How do you grip a surface that is oily down the middle and charged along its edges? That is the problem posed by the small subunit of exodeoxyribonuclease 7 from Bacillota. Its helices present a long strip of leucines and other hydrophobic side chains, bordered by aspartates and glutamates that are costly to pull out of water.

The target sequence is: MAKAATKTLEQSFDALDEILAKLEQEDVTLEDSLKLYNDGMKLLKSCNDAIDKVEKKIIVVEEDK

We start from this 92-residue minibinder: DSNLSPEELPEVIHDLRVSTMAHQLLLAAVLIYAIAGNSSIPVKEAAIEELKRIKKFLEENAPGNVYGEEAVASIEKLIAGLEKKLEEKKAQ

Structure prediction before any mutation:
Amino acid sequence: MAKAATKTLEQSFDALDEILAKLEQEDVTLEDSLKLYNDGMKLLKSCNDAIDKVEKKIIVVEEDK
Amino acid sequence: DSNLSPEELPEVIHDLRVSTMAHQLLLAAVLIYAIAGNSSIPVKEAAIEELKRIKKFLEENAPGNVYGEEAVASIEKLIAGLEKKLEEKKAQ
């Protein structure tokens, strides 16, 4: 459970880094910037939800059943 | 060791929350920069001040976290870029 959540969060952080790299490009429009920001905020919400679930559970070693 | 011990879990949770916070603040900072880039002098000045506040918050709340340190470095670049644009606008 906790190891799977950590790997999922690392994947989400990698995706966030890609969004940030796109936002930092010189030619990004305001419209694209707002879209990329919204995509990043959705990822961040998912990250917070995943952390909340791990924090509220006792660690159990479990693979997919 | 195949699982995190109960003793290790609070540290991992804290590190993940700090890392997530760092990404959230950097995302906000880049948007502030994008909005302020073609703005009036007072808006540029306000944006620079807000970027400095975000940088200081990260320095205080994310010391030693890789994503926090990367965010601080990125925000420093954004501040410098916006300060340059501000000086150029003032020279017109």
């Amino acid at each position: 459970m906790a190891k799977a959540a950590t790997k999922t969060l690392e994947q989400s952080f990698d995706a966030l880094d890609e969004i940030l790299a796109k936002l930092e490009q010189e030619d990004v429009t305001l419209e694209d910037s707002l879209k990329l920001y919204n995509d990043g905020m959705k990822l961040l919400k998912s990250c917070n939800d995943a952390i909340d679930k791990v924090e509220k559970k006792i660690i159990v070693v479990e693979e997919d059943k | 060791d195949s699982n995190l011990s109960p003793e290790e879990l609070p540290e991992v949770i804290h590190d993940l929350r700090v890392s997530t916070m760092a990404h959230q603040l950097l995302l906000a900072a880049v948007l502030i920069y994008a909005i302020a880039g073609n703005s009036s002098i007072p808006v540029k000045e306000a944006a620079i001040e807000e970027l400095k506040r975000i940088k200081k918050f990260l320095e205080e709340n994310a010391p030693g976290n890789v994503y926090g340190e990367e965010a601080v470095a990125s925000i420093e670049k954004l501040i410098a870029g916006l300060e340059k644009k501000l000086e150029e606008k003032k020279a017109q």

Every structure and outcome here is a model's prediction, and none has been tested in the lab.

The binder lays its first helix along the site. Its Leu16, Leu27 and Leu31 rest on hydrophobic side chains, while its Arg17 forms salt bridges with the target's Asp52 and Glu55. Each round makes a mutation in the current lead, the best design so far, and compares the two.

Round 1 tries Ile13Val, shortening a first-helix side chain that rests against the target's Val54 and Glu55. In terms of predicted binding, the variant is on par with the starting design, which remains the current lead. Valine keeps the Glu55 contact but loses Val54, and the binder's Thr20 slips off the target's Phe13. Isoleucine's extra carbon seems to contribute little.

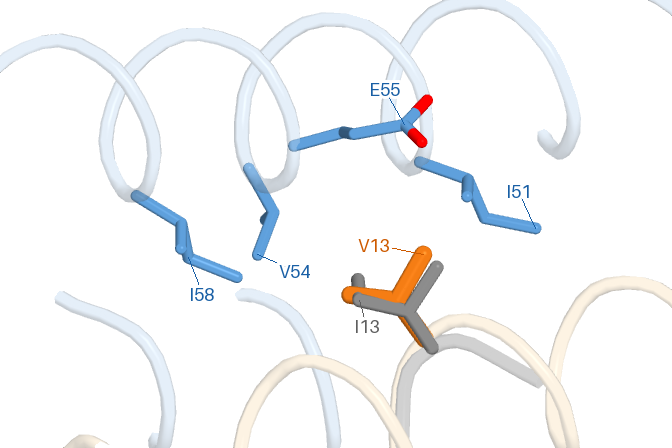
Ile13Val, with the old side chain in gray, the new one in orange, and the target's Ile51, Val54, Glu55 and Ile58 in blue. The close-ups each come from a single predicted structure, whose polar contacts are dashed; a bond that most other predictions lack is treated as absent in the text.

Round 2 makes Leu26Gln, farther along the same helix, where the leucine touches the target's Leu20. Swapping in glutamine is predicted to give a far stronger binder, and this becomes the current lead. Glutamine still lies against Leu20 and adds a hydrogen bond to the target's Glu24, although the binder's Thr20 again loses hold of the target's Phe13. The likely lesson is that a position between a leucine and a carboxylate suits a side chain with some polar character better than pure hydrocarbon.

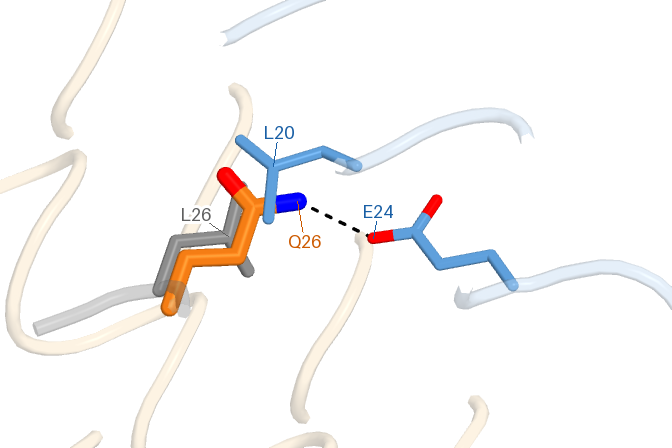
Leu26Gln beside the target's Leu20 and Glu24.

Round 3 tests Thr20Leu. This mid-helix threonine only grazes the target's Phe13, Leu44, Cys47, Asn48 and Ile51. So here's the deal with this variant: it is predicted to bind worse, and threonine stays. Leucine does settle against all those residues, and the binder's Gln24 picks up the target's Met41. However, the binder's Ile13 and Leu16 lose the target's Val54 and Ile51, respectively. The larger side chain may shift the helix, buying local packing at its neighbors' expense.

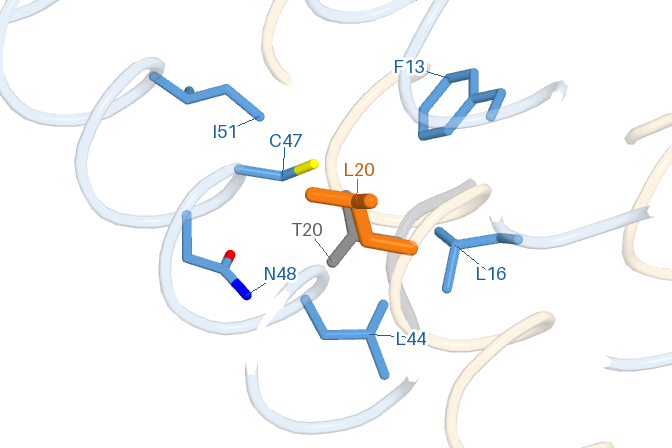
Thr20Leu among the target's Phe13, Leu16, Leu44, Cys47, Asn48 and Ile51.

Round 4 moves to the binder's third helix with Tyr67Val, replacing a ring that leans on the target's Phe13. For binding the target, the mutation is expected to make the design inferior to the current lead, so it is dropped. Valine finds no lasting contact with the target, though the binder's Gln24 gains one with the target's Met41. A short branched side chain probably cannot span the distance from this helix.

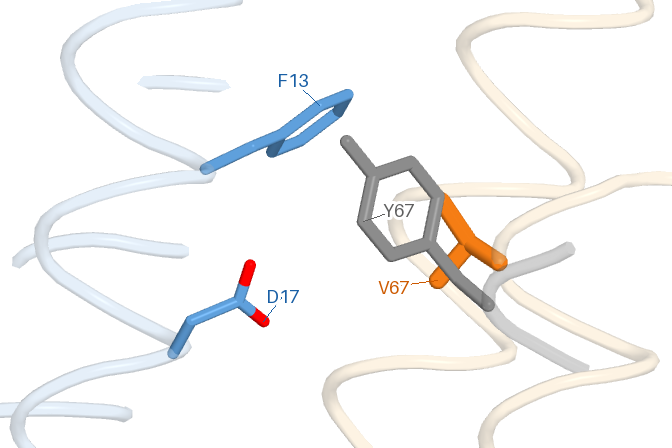
Tyr67Val with the target's Phe13 and Asp17.

Round 5 returns to the first helix for Ala28Asp, where alanine just brushes the target's Tyr37. The swap leaves a stronger binder in the model, and Asp28 joins Gln26 in the current lead. Aspartate forms a hydrogen bond with Tyr37, and the binder's Gln24 now touches the target's Met41. A tyrosine hydroxyl is a good donor for a carboxylate, which plausibly explains the gain.

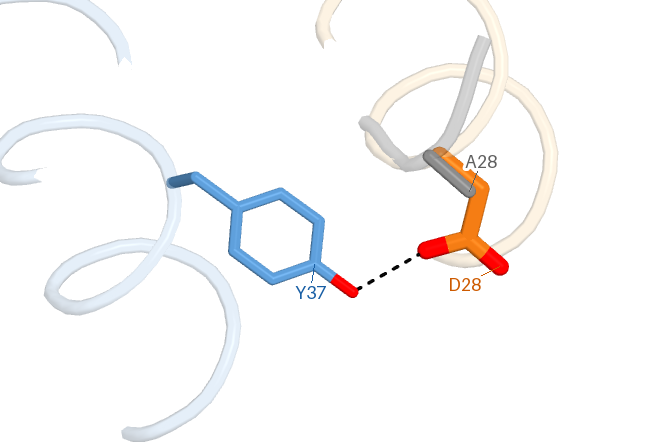
Ala28Asp next to the target's Tyr37.

Round 6 tries Leu9Val near the start of the first helix, where leucine contacts the target's Ile58. The story with this variant is that predicted binding stays about the same, so the current lead is unchanged. Valine reaches Ile58 too, suggesting that this contact does not need leucine's length.

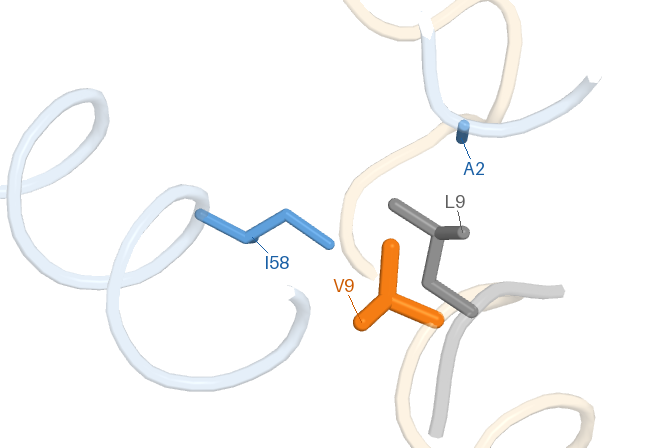
Leu9Val with the target's Ala2 and Ile58.

Round 7 makes Val30Phe, at a first-helix position that sits against the target's Leu23 and Glu24. In terms of computed binding, the variant is superior to the current lead and replaces it. The ring keeps both contacts and extends to the target's Leu20. Meanwhile, the binder's Gln26 and Ser74 lose their hydrogen bonds to Glu24. Covering more of the hydrophobic strip apparently outweighs that loss.

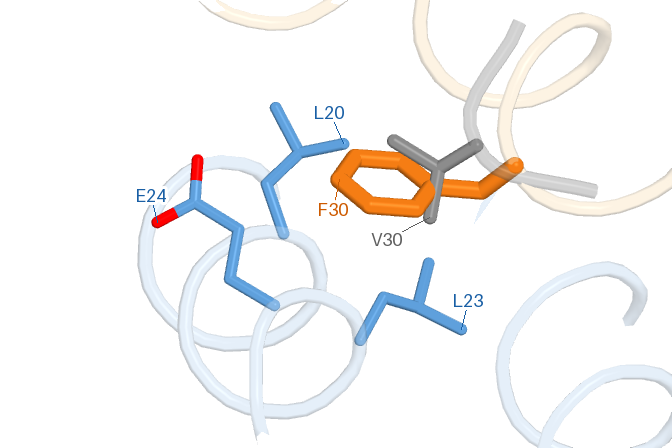
Val30Phe alongside the target's Leu20, Leu23 and Glu24.

Round 8 tests Ala34Ser, toward the far end of that helix, where alanine hardly reaches the target's Leu30 and Ser33. Swapping in serine is expected to leave an equally good binder, so alanine stays. The new hydroxyl does form a hydrogen bond with Ser33. That bond may only repay the cost of taking both hydroxyls away from water.

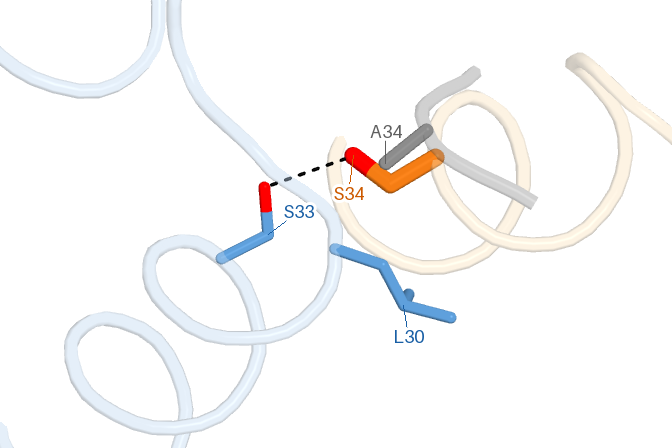
Ala34Ser near the target's Leu30 and Ser33.

Round 9 brings back Thr20Leu, now in a binder that also carries Asp28 and Phe30. Threonine still only skims the target's Phe13, Leu44, Cys47, Asn48 and Ile51. Here's the deal this time: the variant is predicted to bind about the same, and it is not kept. Leucine engages all of those but Ile51. The binder's Leu16 trades the target's Leu9 for Phe13, and the binder's Ile13 loses the target's Val54. Again, bulk here seems to redistribute contacts, with a net cost that may depend on the surrounding design.

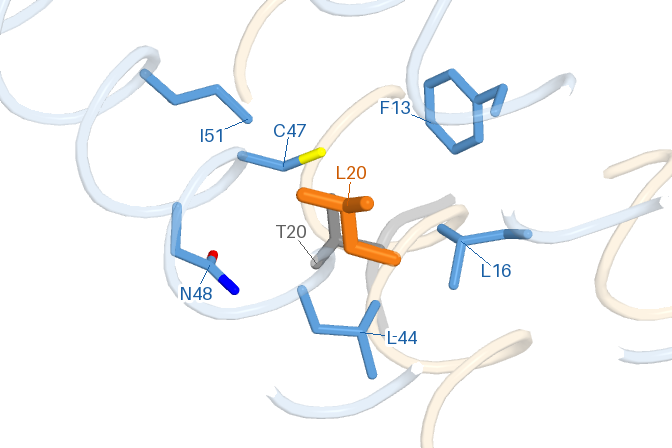
Thr20Leu with the target's Phe13, Leu16, Leu44, Cys47, Asn48 and Ile51.

Round 10 makes Leu27Tyr in the heart of the interface, where leucine meets the target's Leu20, Tyr37, Gly40 and Leu44. As far as modelled binding goes, the variant is level with the current lead, which stands. Tyrosine hydrogen-bonds to the backbone of the target's Leu16 and touches that residue along with Ile19, Leu20, Leu23, Tyr37, Gly40 and Met41. It gives up Leu44, and the binder's Ile13 loses the target's Ile51. The contacts alone don't explain why the wider footprint brings no gain.

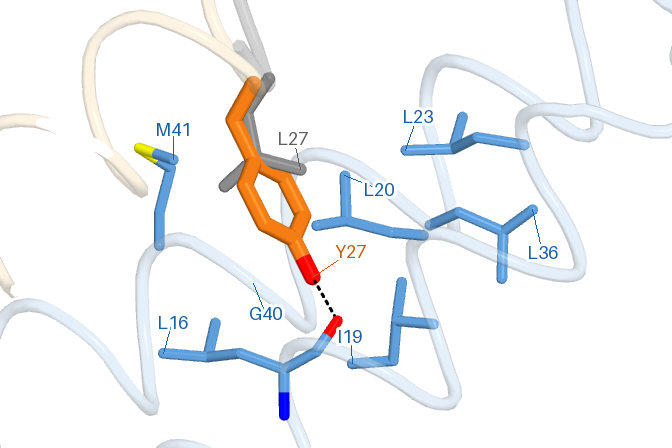
Leu27Tyr among the target's Leu16, Ile19, Leu20, Leu23, Leu36, Gly40 and Met41.

Round 11 tries Leu9Phe, enlarging the side chain that rests on the target's Ile58. Putting in the ring leaves predicted binding about as strong as before, and leucine is retained. Phenylalanine touches Ile58 and gains no other partner, so its extra surface probably goes unused.

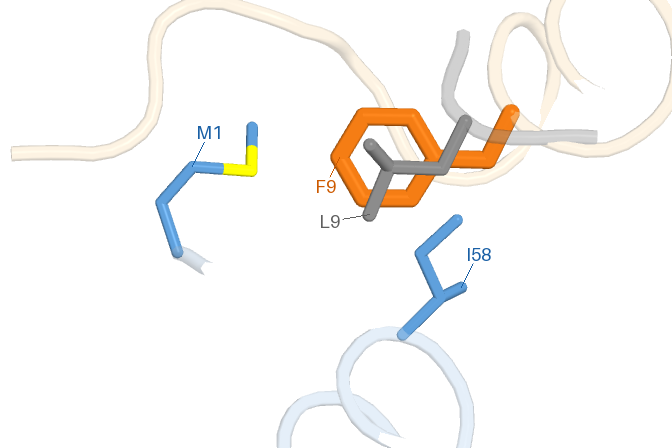
Leu9Phe with the target's Met1 and Ile58.

Round 12 tests Phe30Tyr, adding a hydroxyl to the ring that covers the target's Leu20, Leu23 and Glu24. The upshot is a variant expected to bind about the same, so phenylalanine stays. Tyrosine covers the same residues, which suggests that the ring does the work.

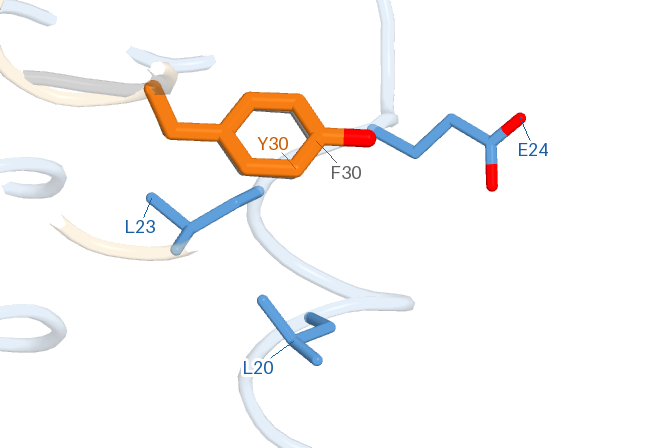
Phe30Tyr beside the target's Leu20, Leu23 and Glu24.

Round 13 makes Leu9Ile, moving the branch point of the side chain next to the target's Ile58. In predicted binding, the mutation puts the design on par with the current lead, and it is not adopted. Isoleucine holds the same contact, as valine and phenylalanine do. This position appears indifferent to the shape of its hydrophobic residue.

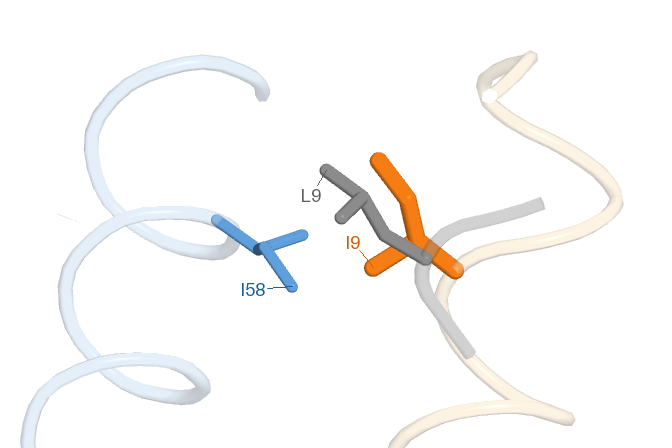
Leu9Ile next to the target's Ile58.

Round 14 tries Gln26Trp. In the current lead, this glutamine touches the target's Leu20 but no longer bonds to Glu24. Swapping in tryptophan gives an equally good binder by prediction, so glutamine remains. The indole also rests on Leu20, and the binder's Ser74 regains its hydrogen bond to Glu24. Like glutamine, tryptophan combines packing surface with a polar NH, which may suit this border, though it makes no hydrogen bond to the target itself.

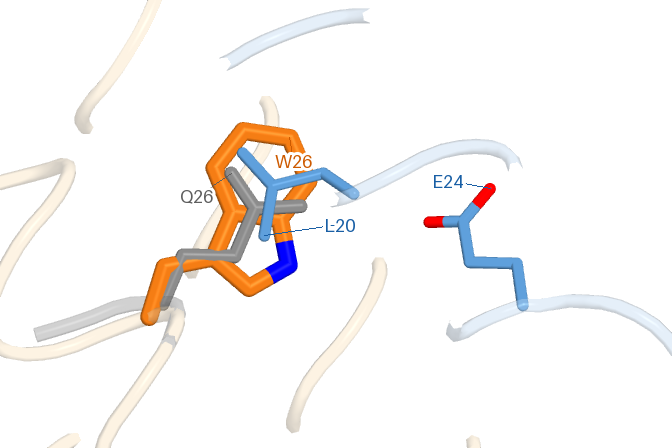
Gln26Trp with the target's Leu20 and Glu24.

Round 15 tests Gln24Asp, at a first-helix position lying against the target's Met41 and Leu44. Here's how this variant fares: computed binding is about the same, and the current lead holds. The shorter aspartate keeps Leu44 and lets go of Met41, hinting that the methionine contact is worth little from this position.

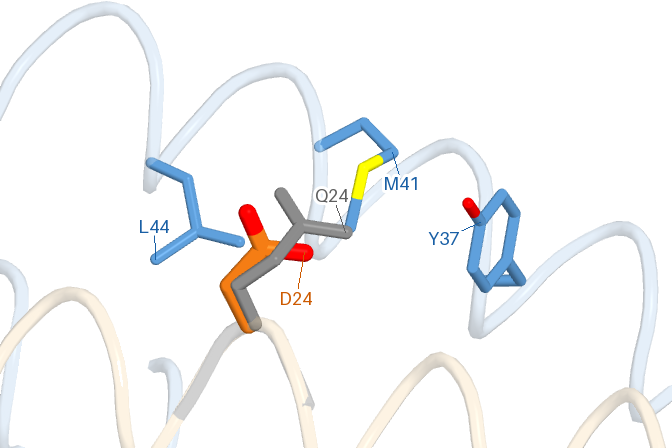
Gln24Asp near the target's Tyr37, Met41 and Leu44.

Round 16 makes His23Ile. This first-helix histidine sits on the target's Phe13 and Leu16 and forms a hydrogen bond with its Asp17. In terms of binding the target, the variant is predicted to be superior, and it becomes the current lead. Isoleucine gives up the hydrogen bond, keeps Phe13 and Leu16, and reaches the target's Leu44. The binder's Thr20 now settles against Phe13 and Leu44, while the binder's Leu16 moves from the target's Leu9 to Phe13. A nonpolar side chain probably fits this oily patch better than an imidazole and lets its neighbors close in.

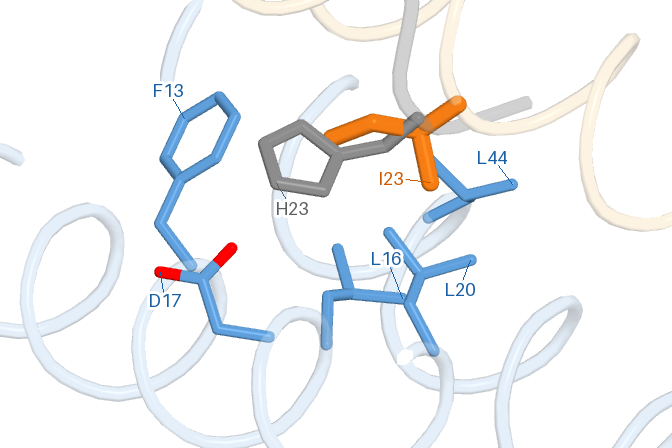
His23Ile among the target's Phe13, Leu16, Asp17, Leu20 and Leu44.

The best design of the series is therefore Leu26Gln + Ala28Asp + Val30Phe + His23Ile. It is predicted to bind far better than the starting design, and its interface is modelled with confidence.

Its sequence is: DSNLSPEELPEVIHDLRVSTMAIQLQLDAFLIYAIAGNSSIPVKEAAIEELKRIKKFLEENAPGNVYGEEAVASIEKLIAGLEKKLEEKKAQ

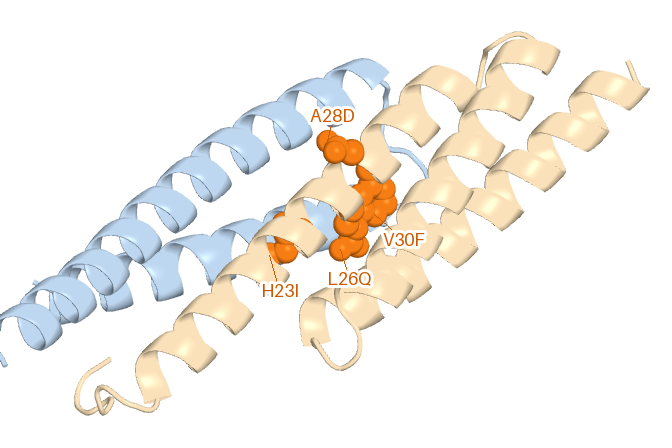
The whole final complex, with the target in pale blue, the binder in pale orange, and the side chains that differ from the start as orange spheres.

So what does this target want? The predictions favor a long helix with a hydrophobic center. Isoleucine at binder position 23 meets the target's Phe13, Leu16 and Leu44, and an aromatic ring at 30, either phenylalanine or tyrosine, covers the target's Leu20 and Leu23. The binder's Leu16, Leu27 and Leu31 extend that face and its Arg17 supplies salt bridges, although of these only Leu27 is varied here. From the third helix, tyrosine at 67 reaches the target's Phe13 and, in the best design, hydrogen-bonds to its Asp17.

At the borders, the predictions favor some polarity: glutamine at binder position 26 near the target's Glu24, with tryptophan an equal alternative in the design where it is tried, and aspartate at 28 to pair with the target's Tyr37. They argue against leucine at binder position 26, against shortening 67 to valine, and against leucine at 20, which is neutral at best. The mutations tried at binder positions 9, 13, 24, 27 and 34 make little predicted difference. Avoid judging a mutation by its new contacts alone, since on this surface the model can favor giving up a hydrogen bond for a better hydrophobic fit.